Mutating a minibinder against the methyltransferase YacO

The target was YacO from Amoebophilaceae, a putative TrmH family tRNA/rRNA methyltransferase. Its sequence, possibly just one domain of the protein, was: MSSFAKNKKASATPLSLIFGCRAVIETILAGQTIEKIFFQKNKIAPGKEVYNLVCKYEIPFSYVPIQKLERMTRGNHQGVVAVLSPIGFTPLNQVVQATFEKGKAPLIVVLDGVTDVHNIGAIARTALCMGVDGLVLPTKGSAMLAGAAMKTSAGALATLPICRVTDLQKALHYLQESGLNILACDAQAKEVLHTVDCKLPIALILGGEEVGIAVKHLSVATQHICIPMQGPIASFNVSVAAGIILYEVFRQRFL

The binding site spanned two helices, the loops after them and a few neighbouring residues. Facing it was a 63-residue minibinder, which began as: MKVEEVKRLIGDEIYEVEYEGKTFLGRPLVVSKDGKILWVRRVDRKNRRVYAAEISKVKIRKV

This is the structural model for those sequences.
């Protein structure tokens, strides 16, 4: 039975796994990107050092029964298994600073509750095509991007800078304090997309399918904008909305 | 201004910035790698947004 294989039908697990306290510590300190760490539920922690590093580097983790760890590896896991990521995660401040240094107005996309891996992949693909400088994802709700999201993205998740953050509100405040115009797309907004000055630095918040943008994140937005629409349907799919907005940004900056 | 003059102003101090016929208070943040653009945070307004200024056309004075 595959634990992380591409297909449950009998494929060997293709995932790169590291297990054991020391090996995981050394992997983190060597700077290898980790998709997620699994800790054994109800075990005395494998040591403060592993947990402290996980928190310091904001690595996603969960507690699982020992049986799950044993299905992942037959080696001596000592209650800790890490899944390596093909996606290189970049600090948000580094992305913003590097973009200013290029003489380019930053264009950042922030996903709030967008958890469908196909939507994430489509947004990443479009973002790369439209010159987005970084894609911000919360560590919760966006785990395990290596599979279907990567395929849907046509590899864009490996190229586009991906910024994984534990506190989305803090990330939005950082972007606002850096001088970015924080845009929230809201079908009920009075300001229309094409009236926004897209030549200035922008962070675009995209909300999830179920609840949209959280109220605490909306409070940081500096403008609420709508995409003008005809017809009876109240809103676009989030990946389609991203495409429309990002194309308008591209049009203003380049055309 | 010259790129070298502007680079010495990068930091947390606020200056008087004259650009394209406007004068405002701003904090110089970053000079682009090609030396042509200065990014300035305008600080005399609530929105505190960042603007591009061509270094060859900008004038900056101590307040």
């Amino acid at each position: 039975m595959s634990s992380f294989a591409k297909n449950k039908k009998a494929s060997a697990t293709p995932l790169s796994l590291i297990f054991g306290c020391r090996a995981v510590i050394e992997t983190i300190l060597a700077g290898q990107t980790i998709e997620k760490i699994f800790f054994q539920k109800n075990k005395i922690a494998p040591g403060k050092e592993v947990y402290n590093l996980v928190c310091k580097y904001e690595i996603p983790f969960s507690y699982v029964p020992i049986q799950k760890l044993e299905r992942m590896t037959r080696g001596n896991h000592q209650g800790v298994v890490a899944v390596l990521s093909p996606i290189g995660f970049t600090p948000l401040n580094q992305v913003v600073q590097a973009t200013f240094e290029k003489g380019k107005a930053p264009l950042i996309v922030v996903l709030d509750g967008v958890t469908d891996v196909h939507n994430i992949g489509a947004i990443a693909r479009t973002a790369l095509c439209m010159g987005v400088d970084g894609l911000v994802l919360p560590t919760k709700g966006s785990a395990m991007l290596a599979g279907a999201a990567m395929k849907t993205s046509a590899g864009a998740l490996a190229t586009l800078p991906i910024c994984r953050v534990t506190d989305l509100q803090k990330a939005l405040h950082y972007l606002q304090e850096s001088g970015l115009n924080i845009l929230a797309c809201d079908a009920q907004a009075k300001e229309v997309l094409h009236t926004v000055d897209c030549k200035l630095p922008i962070a675009l918040i995209l909300g999830g399918e179920e609840v949209g943008i959280a109220v605490k994140h909306l409070s940081v937005a500096t403008q609420h904008i709508c995409i003008p629409m005809q017809g009876p349907i109240a809103s676009f799919n989030v990946s389609v909305a991203a495409g429309i907005i990002l194309y308008e940004v591209f049009r203003q900056r380049f055309l | 201004m010259k790129v070298e003059e502007v680079k010495r102003l990068i930091g947390d101090e606020i200056y008087e910035v004259e650009y394209e016929g406007k004068t405002f208070l701003g904090r110089p943040l970053v000079v682009s790698k090609d030396g042509k653009i200065l990014w300035v945070r305008r600080v005399d307004r609530k929105n505190r947004r960042v603007y591009a200024a061509e270094i060859s056309k900008v004038k900056i004075r101590k307040v």

One side of the site ran from Q97 through F100 and E101 into the G103 to A105 loop. The other included Q176 to G179, N181, L200 and P201. Throughout, residues numbered 97 and above belong to the target, and lower numbers to the binder. All structures and binding verdicts were computed, not measured. Each mutant was built on the current lead, initially the starting design, and compared with it.

The first mutant was S32N, in a binder loop where serine only grazed the target from F100 to G103. The thing to know about S32N is that it weakened the predicted interaction. No reliable pose emerged, though asparagine may have needed more room than the loop had.

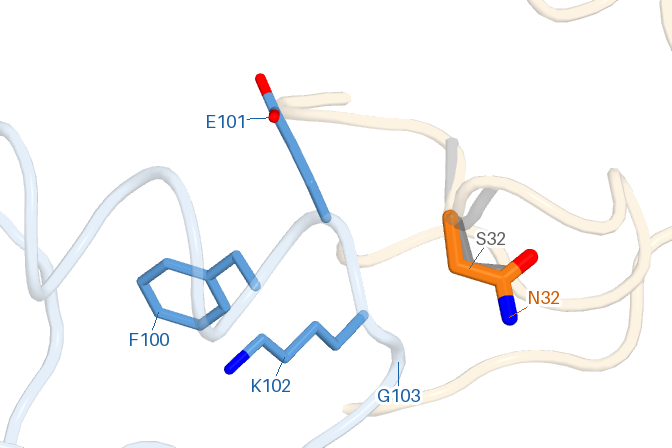
S32N is shown near target F100 to G103, with the old side chain gray, the new one orange and target residues blue. Dashes in these pictures mark polar contacts in a single prediction; only those that persist from model to model count as bonds in the text.

R41H+V50M changed two strands. On strand 3, R41 had rested against E177 and hydrogen bonded to the backbones of Q176 and E177, while V50 on strand 4 had touched F100 and G179. The takeaway for this pair was that predicted binding deteriorated. The pose was uncertain, and neither mutation could be blamed individually.

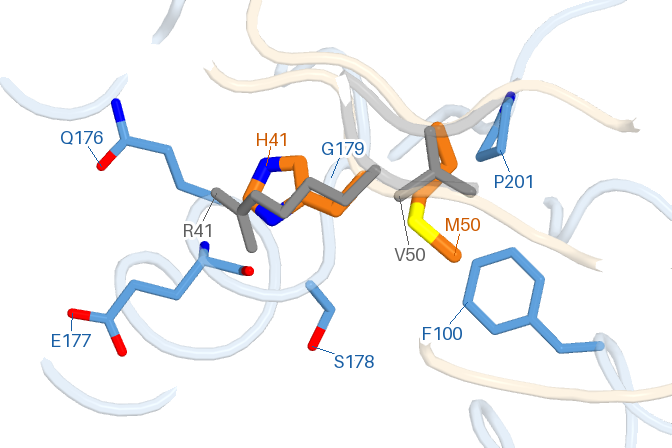
R41H+V50M is shown with target F100, Q176 to G179 and P201.

S32I put a branched, oily side chain where serine had brushed F100 to G103. Once it was introduced, the modelled interaction weakened sharply, and the binder could not be placed with confidence. With both a polar and a nonpolar replacement faring poorly, size seemed a likelier problem than polarity.

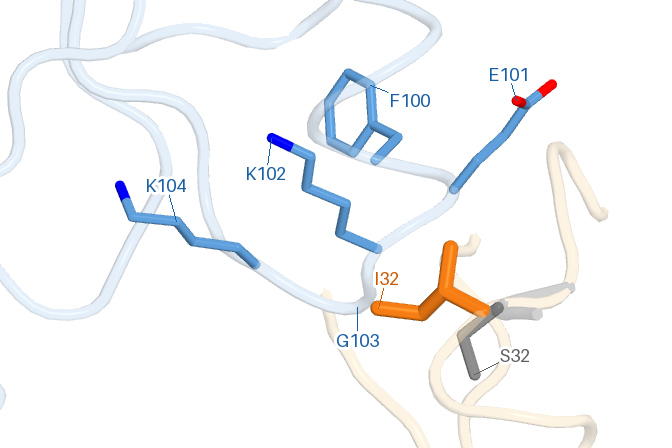
S32I is laid onto the earlier design's pose, beside target F100 to K104.

Next came W39F+V50Y. W39, on strand 3, had lain against F100, G103, K104 and A105 and hydrogen bonded to the F100 backbone, while V50 had met F100 and G179. All told, this mutant was predicted to bind far more weakly, with no dependable pose. Phenylalanine lacks tryptophan's ring NH and some of its surface, and tyrosine may have crowded position 50. Either could have been responsible.

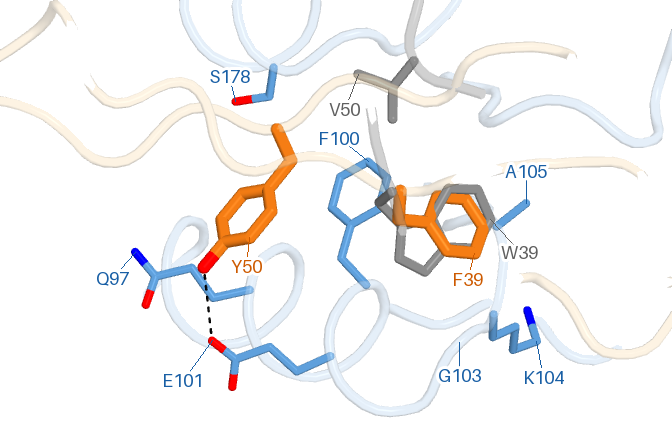
W39F+V50Y is shown among target residues including F100, G103 to A105 and S178.

V30Y enlarged a strand 2 valine that had contacted F100 and E101. Its consequence was improved predicted binding, and it became the current lead. Y30 lay against Q97 and F100, suggesting that the long aromatic side chain covered this helix better than valine had.

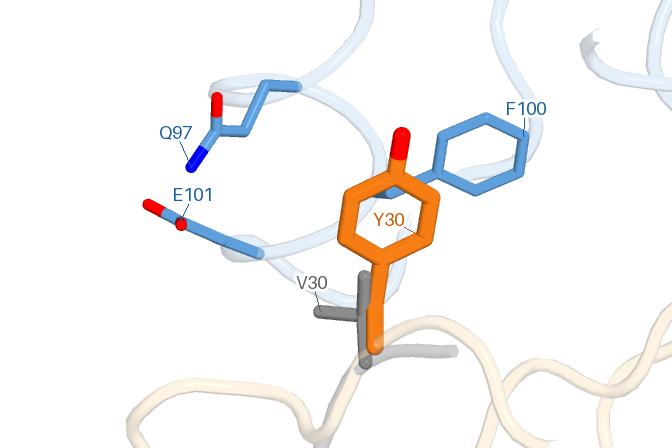
V30Y is shown beside target Q97, F100 and E101.

Y30F removed only the hydroxyl from that ring against Q97 and F100. This mutant was expected to bind worse, so tyrosine stayed. F30 kept the contact with F100 but lost Q97, which the hydroxyl had probably helped it reach.

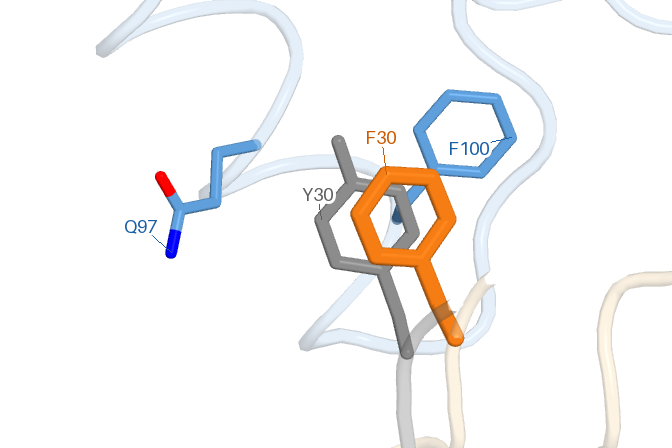
Y30F is shown beside target Q97 and F100.

R49S+V50S shrank two neighbours on strand 4. R49 had touched and hydrogen bonded to N181, and V50 had sat against F100 and G179. The thing to know here is that the modelled interaction strengthened, and both serines entered the current lead. S49 traded N181 for L200. S50 kept F100, hydrogen bonded to the S178 backbone and paired its own backbone with that of G179. Elsewhere, L29 reached S178 and W39 reached P201, while Y51 left L200 and R41 lost its bond to the E177 backbone. A small polar residue at 50 may have let the strand settle closer, though this mutant alone could not divide the credit.

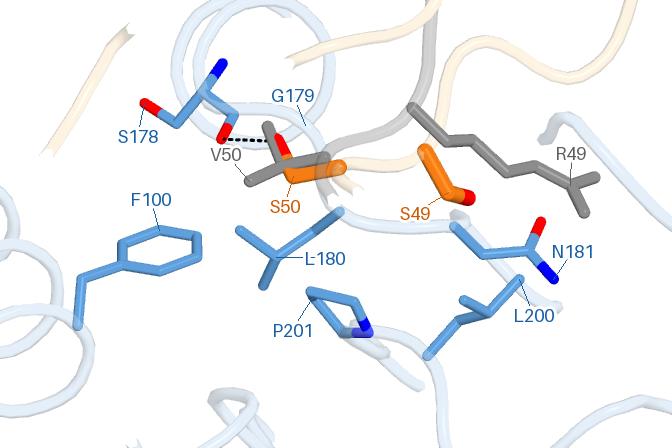
R49S+V50S is shown with target F100, S178 to N181, L200 and P201.

S50Q lengthened the serine that had touched F100 and bonded to S178 and G179. The takeaway was a large drop in predicted binding. Q50 kept those bonds and added packing against G179 and P201, and Y51 regained L200, so the contacts did not explain the loss. Glutamine may simply have been too bulky.

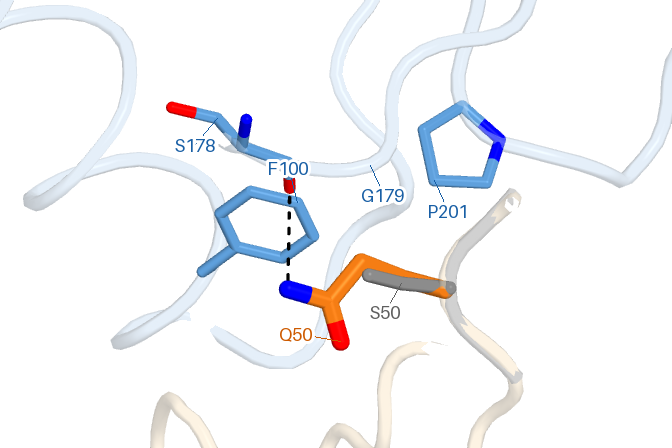
S50Q is shown with target F100, S178, G179 and P201.

R41L replaced an arginine that, in the current lead, had formed a salt bridge with E177, bonded to the Q176 backbone and leaned on E177 and G179. Once leucine was in place, the computed interaction strengthened, and R41L was carried forward. L41 only skimmed E177 and G179, while Y51 took over the L200 contact from S49. The contacts offered no clear reason for the gain, although surface salt bridges often repay little of the cost of shedding water and fixing a flexible side chain.

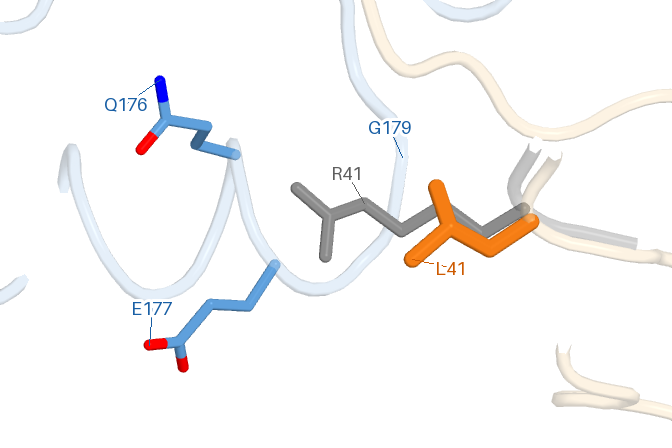
R41L is shown near target Q176, E177 and G179.

K33A+Y51F trimmed two residues. K33, in the loop, had rested on E101 and shared a backbone hydrogen bond with it, and Y51 on strand 4 had lain against L200. All told, the mutant bound more weakly in the prediction. A33 kept only the backbone bond, and F51 hardly reached L200. R27 gained a salt bridge and a hydrogen bond with E177, while S50 exchanged its F100 contact and S178 bond for another bond to G179. Lost packing at either mutated position could have mattered.

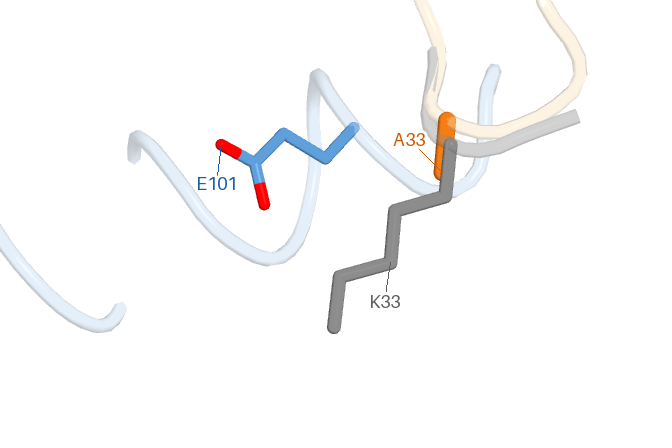
K33A is shown beside target E101.

Y51M, on its own, swapped the ring against L200 for a flexible chain. The consequence was worse predicted binding, and Y51 remained. M51 found no lasting contact with the target, so hydrophobic character alone seemed insufficient. Like phenylalanine, methionine may have lacked tyrosine's reach.

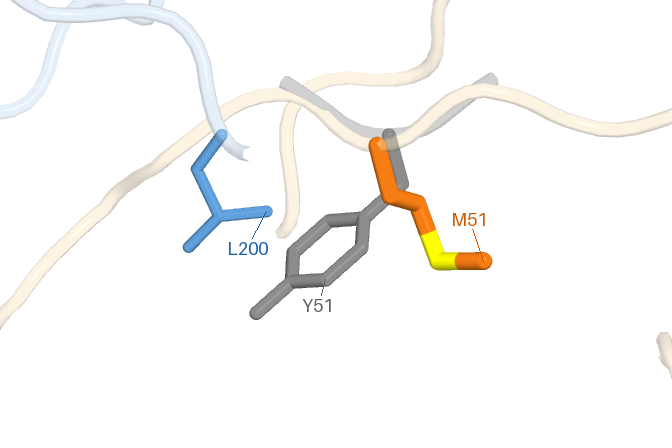
Y51M is shown beside target L200.

Y30Q put a polar amide where tyrosine had covered Q97 and F100. This mutant was expected to bind far worse. Q30 touched only F100, and both the L29 contact with S178 and the K33 packing on E101 disappeared. The tyrosine may have helped seat its neighbours too.

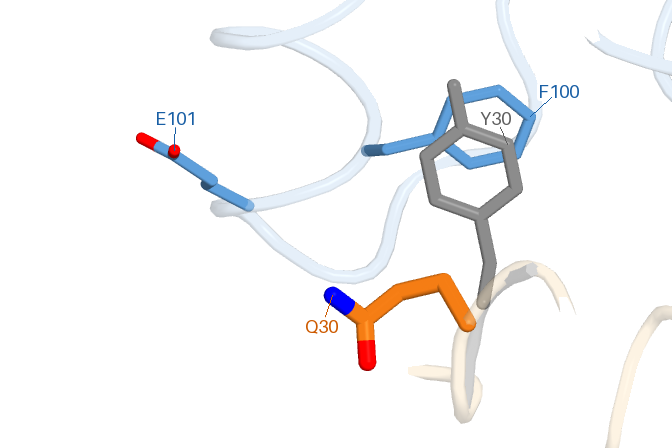
Y30Q is shown near target F100 and E101, with the old binder laid onto the new pose.

S50V restored the starting valine where serine had nestled against F100 and G179 and bonded to the S178 and G179 backbones. The thing to know about S50V is that it greatly weakened the modelled interaction, leaving no trustworthy pose. Valine is branched and has no hydroxyl to offer, and the result pointed to S50 as the useful half of R49S+V50S.

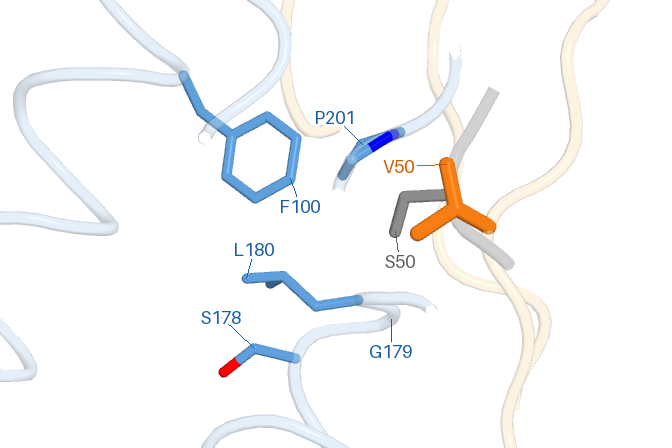
S50V is shown with target F100, S178 to L180 and P201.

Y30T+S50T placed threonine at two positions that had touched F100, with Y30 also meeting Q97 and S50 bonding to S178 and G179. The takeaway was that predicted binding deteriorated badly. T30 touched F100 and hydrogen bonded to Q97, and T50 kept serine's contacts, though L29 lost S178. The missing ring, the extra methyl at 50 or both may have been at fault.

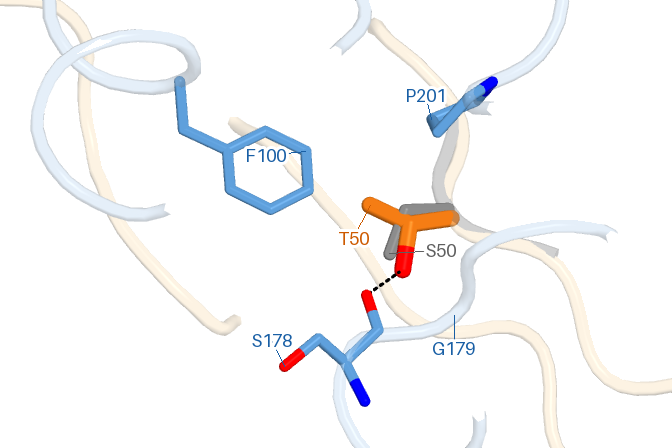
S50T is shown with target F100, S178, G179 and P201.

S49R+S50V returned both positions to their starting residues. S49 had been in only faint contact with G179 and L200, whereas S50 had engaged F100, S178 and G179. Once the pair was introduced, the computed interaction weakened, and the current lead stood. R49 recovered its bond to N181. V50 touched F100, G179 and P201 and kept the backbone pairing, but lacked the S178 bond, while L29 lost S178 and W39 lost P201. The drop was milder than with S50V alone, suggesting that arginine partly compensated.

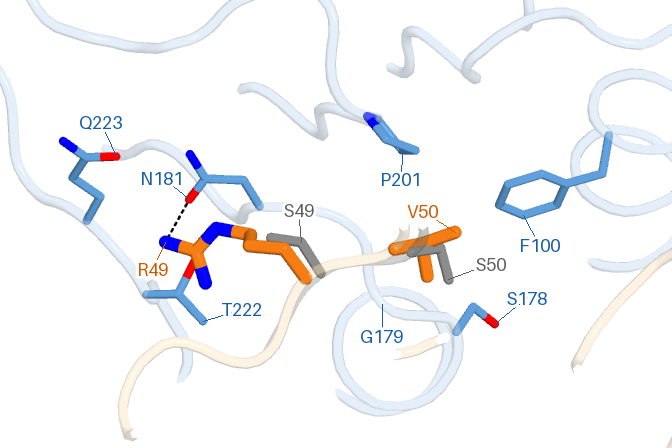
S49R+S50V is shown among target residues including F100, S178, G179, N181 and P201.

K33Y+S49R changed the lysine resting on E101 and the serine skirting G179 and L200. All told, this mutant was predicted to bind more strongly, and it became the current lead. Y33 kept the backbone bond to E101, added another hydrogen bond to it and lay against both E101 and K102. R49 again bonded to N181, now with S50 beside it. Both mutations plausibly contributed, but their shares were not separated.

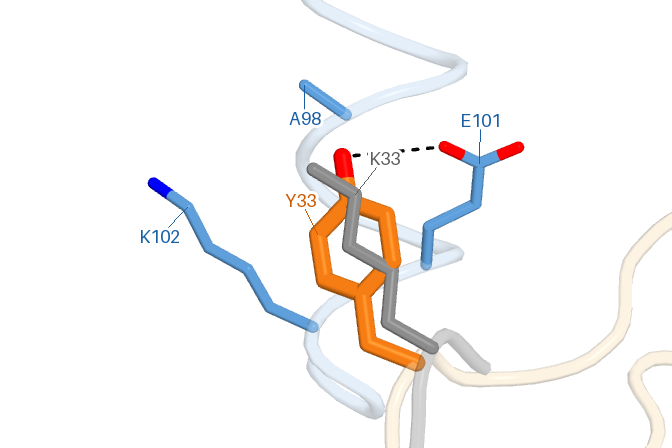
K33Y is shown beside target A98, E101 and K102.

Y30S+S32H removed the ring against Q97 and F100 and added one where S32 had grazed F100 to G103. The consequence was worse predicted binding, along with a shifted pose. S30 touched F100 and bonded to its backbone, while H32 merely brushed G103. Y33 gave up its E101 bonds for a backbone bond with G103, L29 moved from S178 to F100, and R27 bonded to the E177 backbone. Either mutation might have nudged the binder out of position.

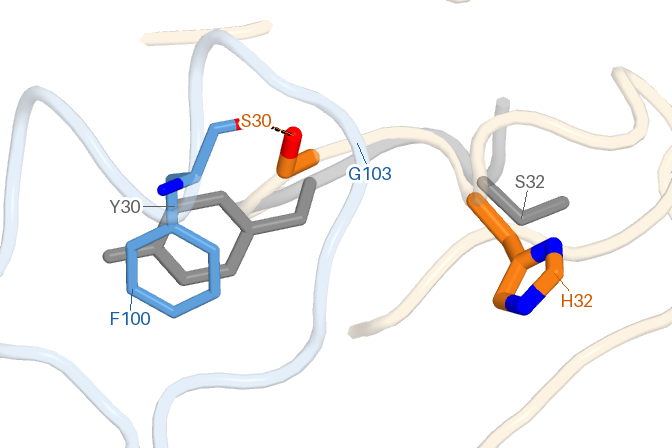
Y30S+S32H is shown near target F100 and G103, with the old binder laid onto the new pose.

The best design overall carried V30Y+K33Y+R41L+V50S, with R49 back as it began. Its interface was modelled confidently, and it was predicted to bind far better than the start. Its sequence was: MKVEEVKRLIGDEIYEVEYEGKTFLGRPLYVSYDGKILWVLRVDRKNRRSYAAEISKVKIRKV

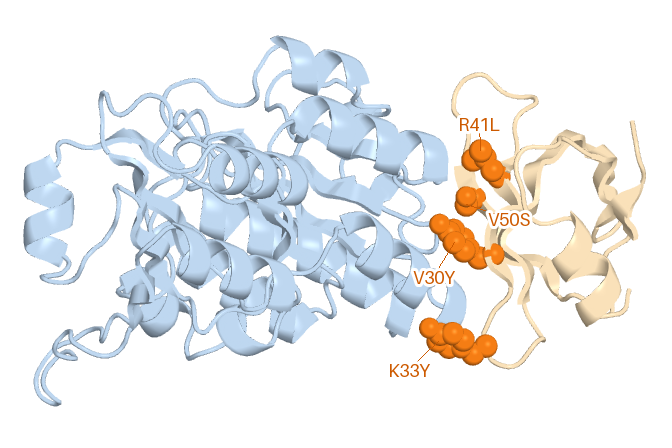
The whole final complex is shown with the target pale blue, the binder pale orange and side chains that differ from the start as orange spheres.

The predictions favoured a binder that surrounded the target's F100 with Y30, W39 and S50. Position 30 did best with tyrosine, whose ring and hydroxyl together spanned F100 and Q97. Position 50 did best with a small serine bonding to the backbone at S178 and G179. W39 covered the G103 to A105 loop, though it was never changed alone. Around this core, the favoured design had tyrosine at 33 against E101 and K102, arginine at 49 for N181, tyrosine at 51 for L200, and L29 against S178. At 41, leucine was preferred to arginine despite the lost salt bridge. The choices to avoid, by these predictions, were anything larger than serine at 32 or 50 and giving up the tyrosine at 30 or 51.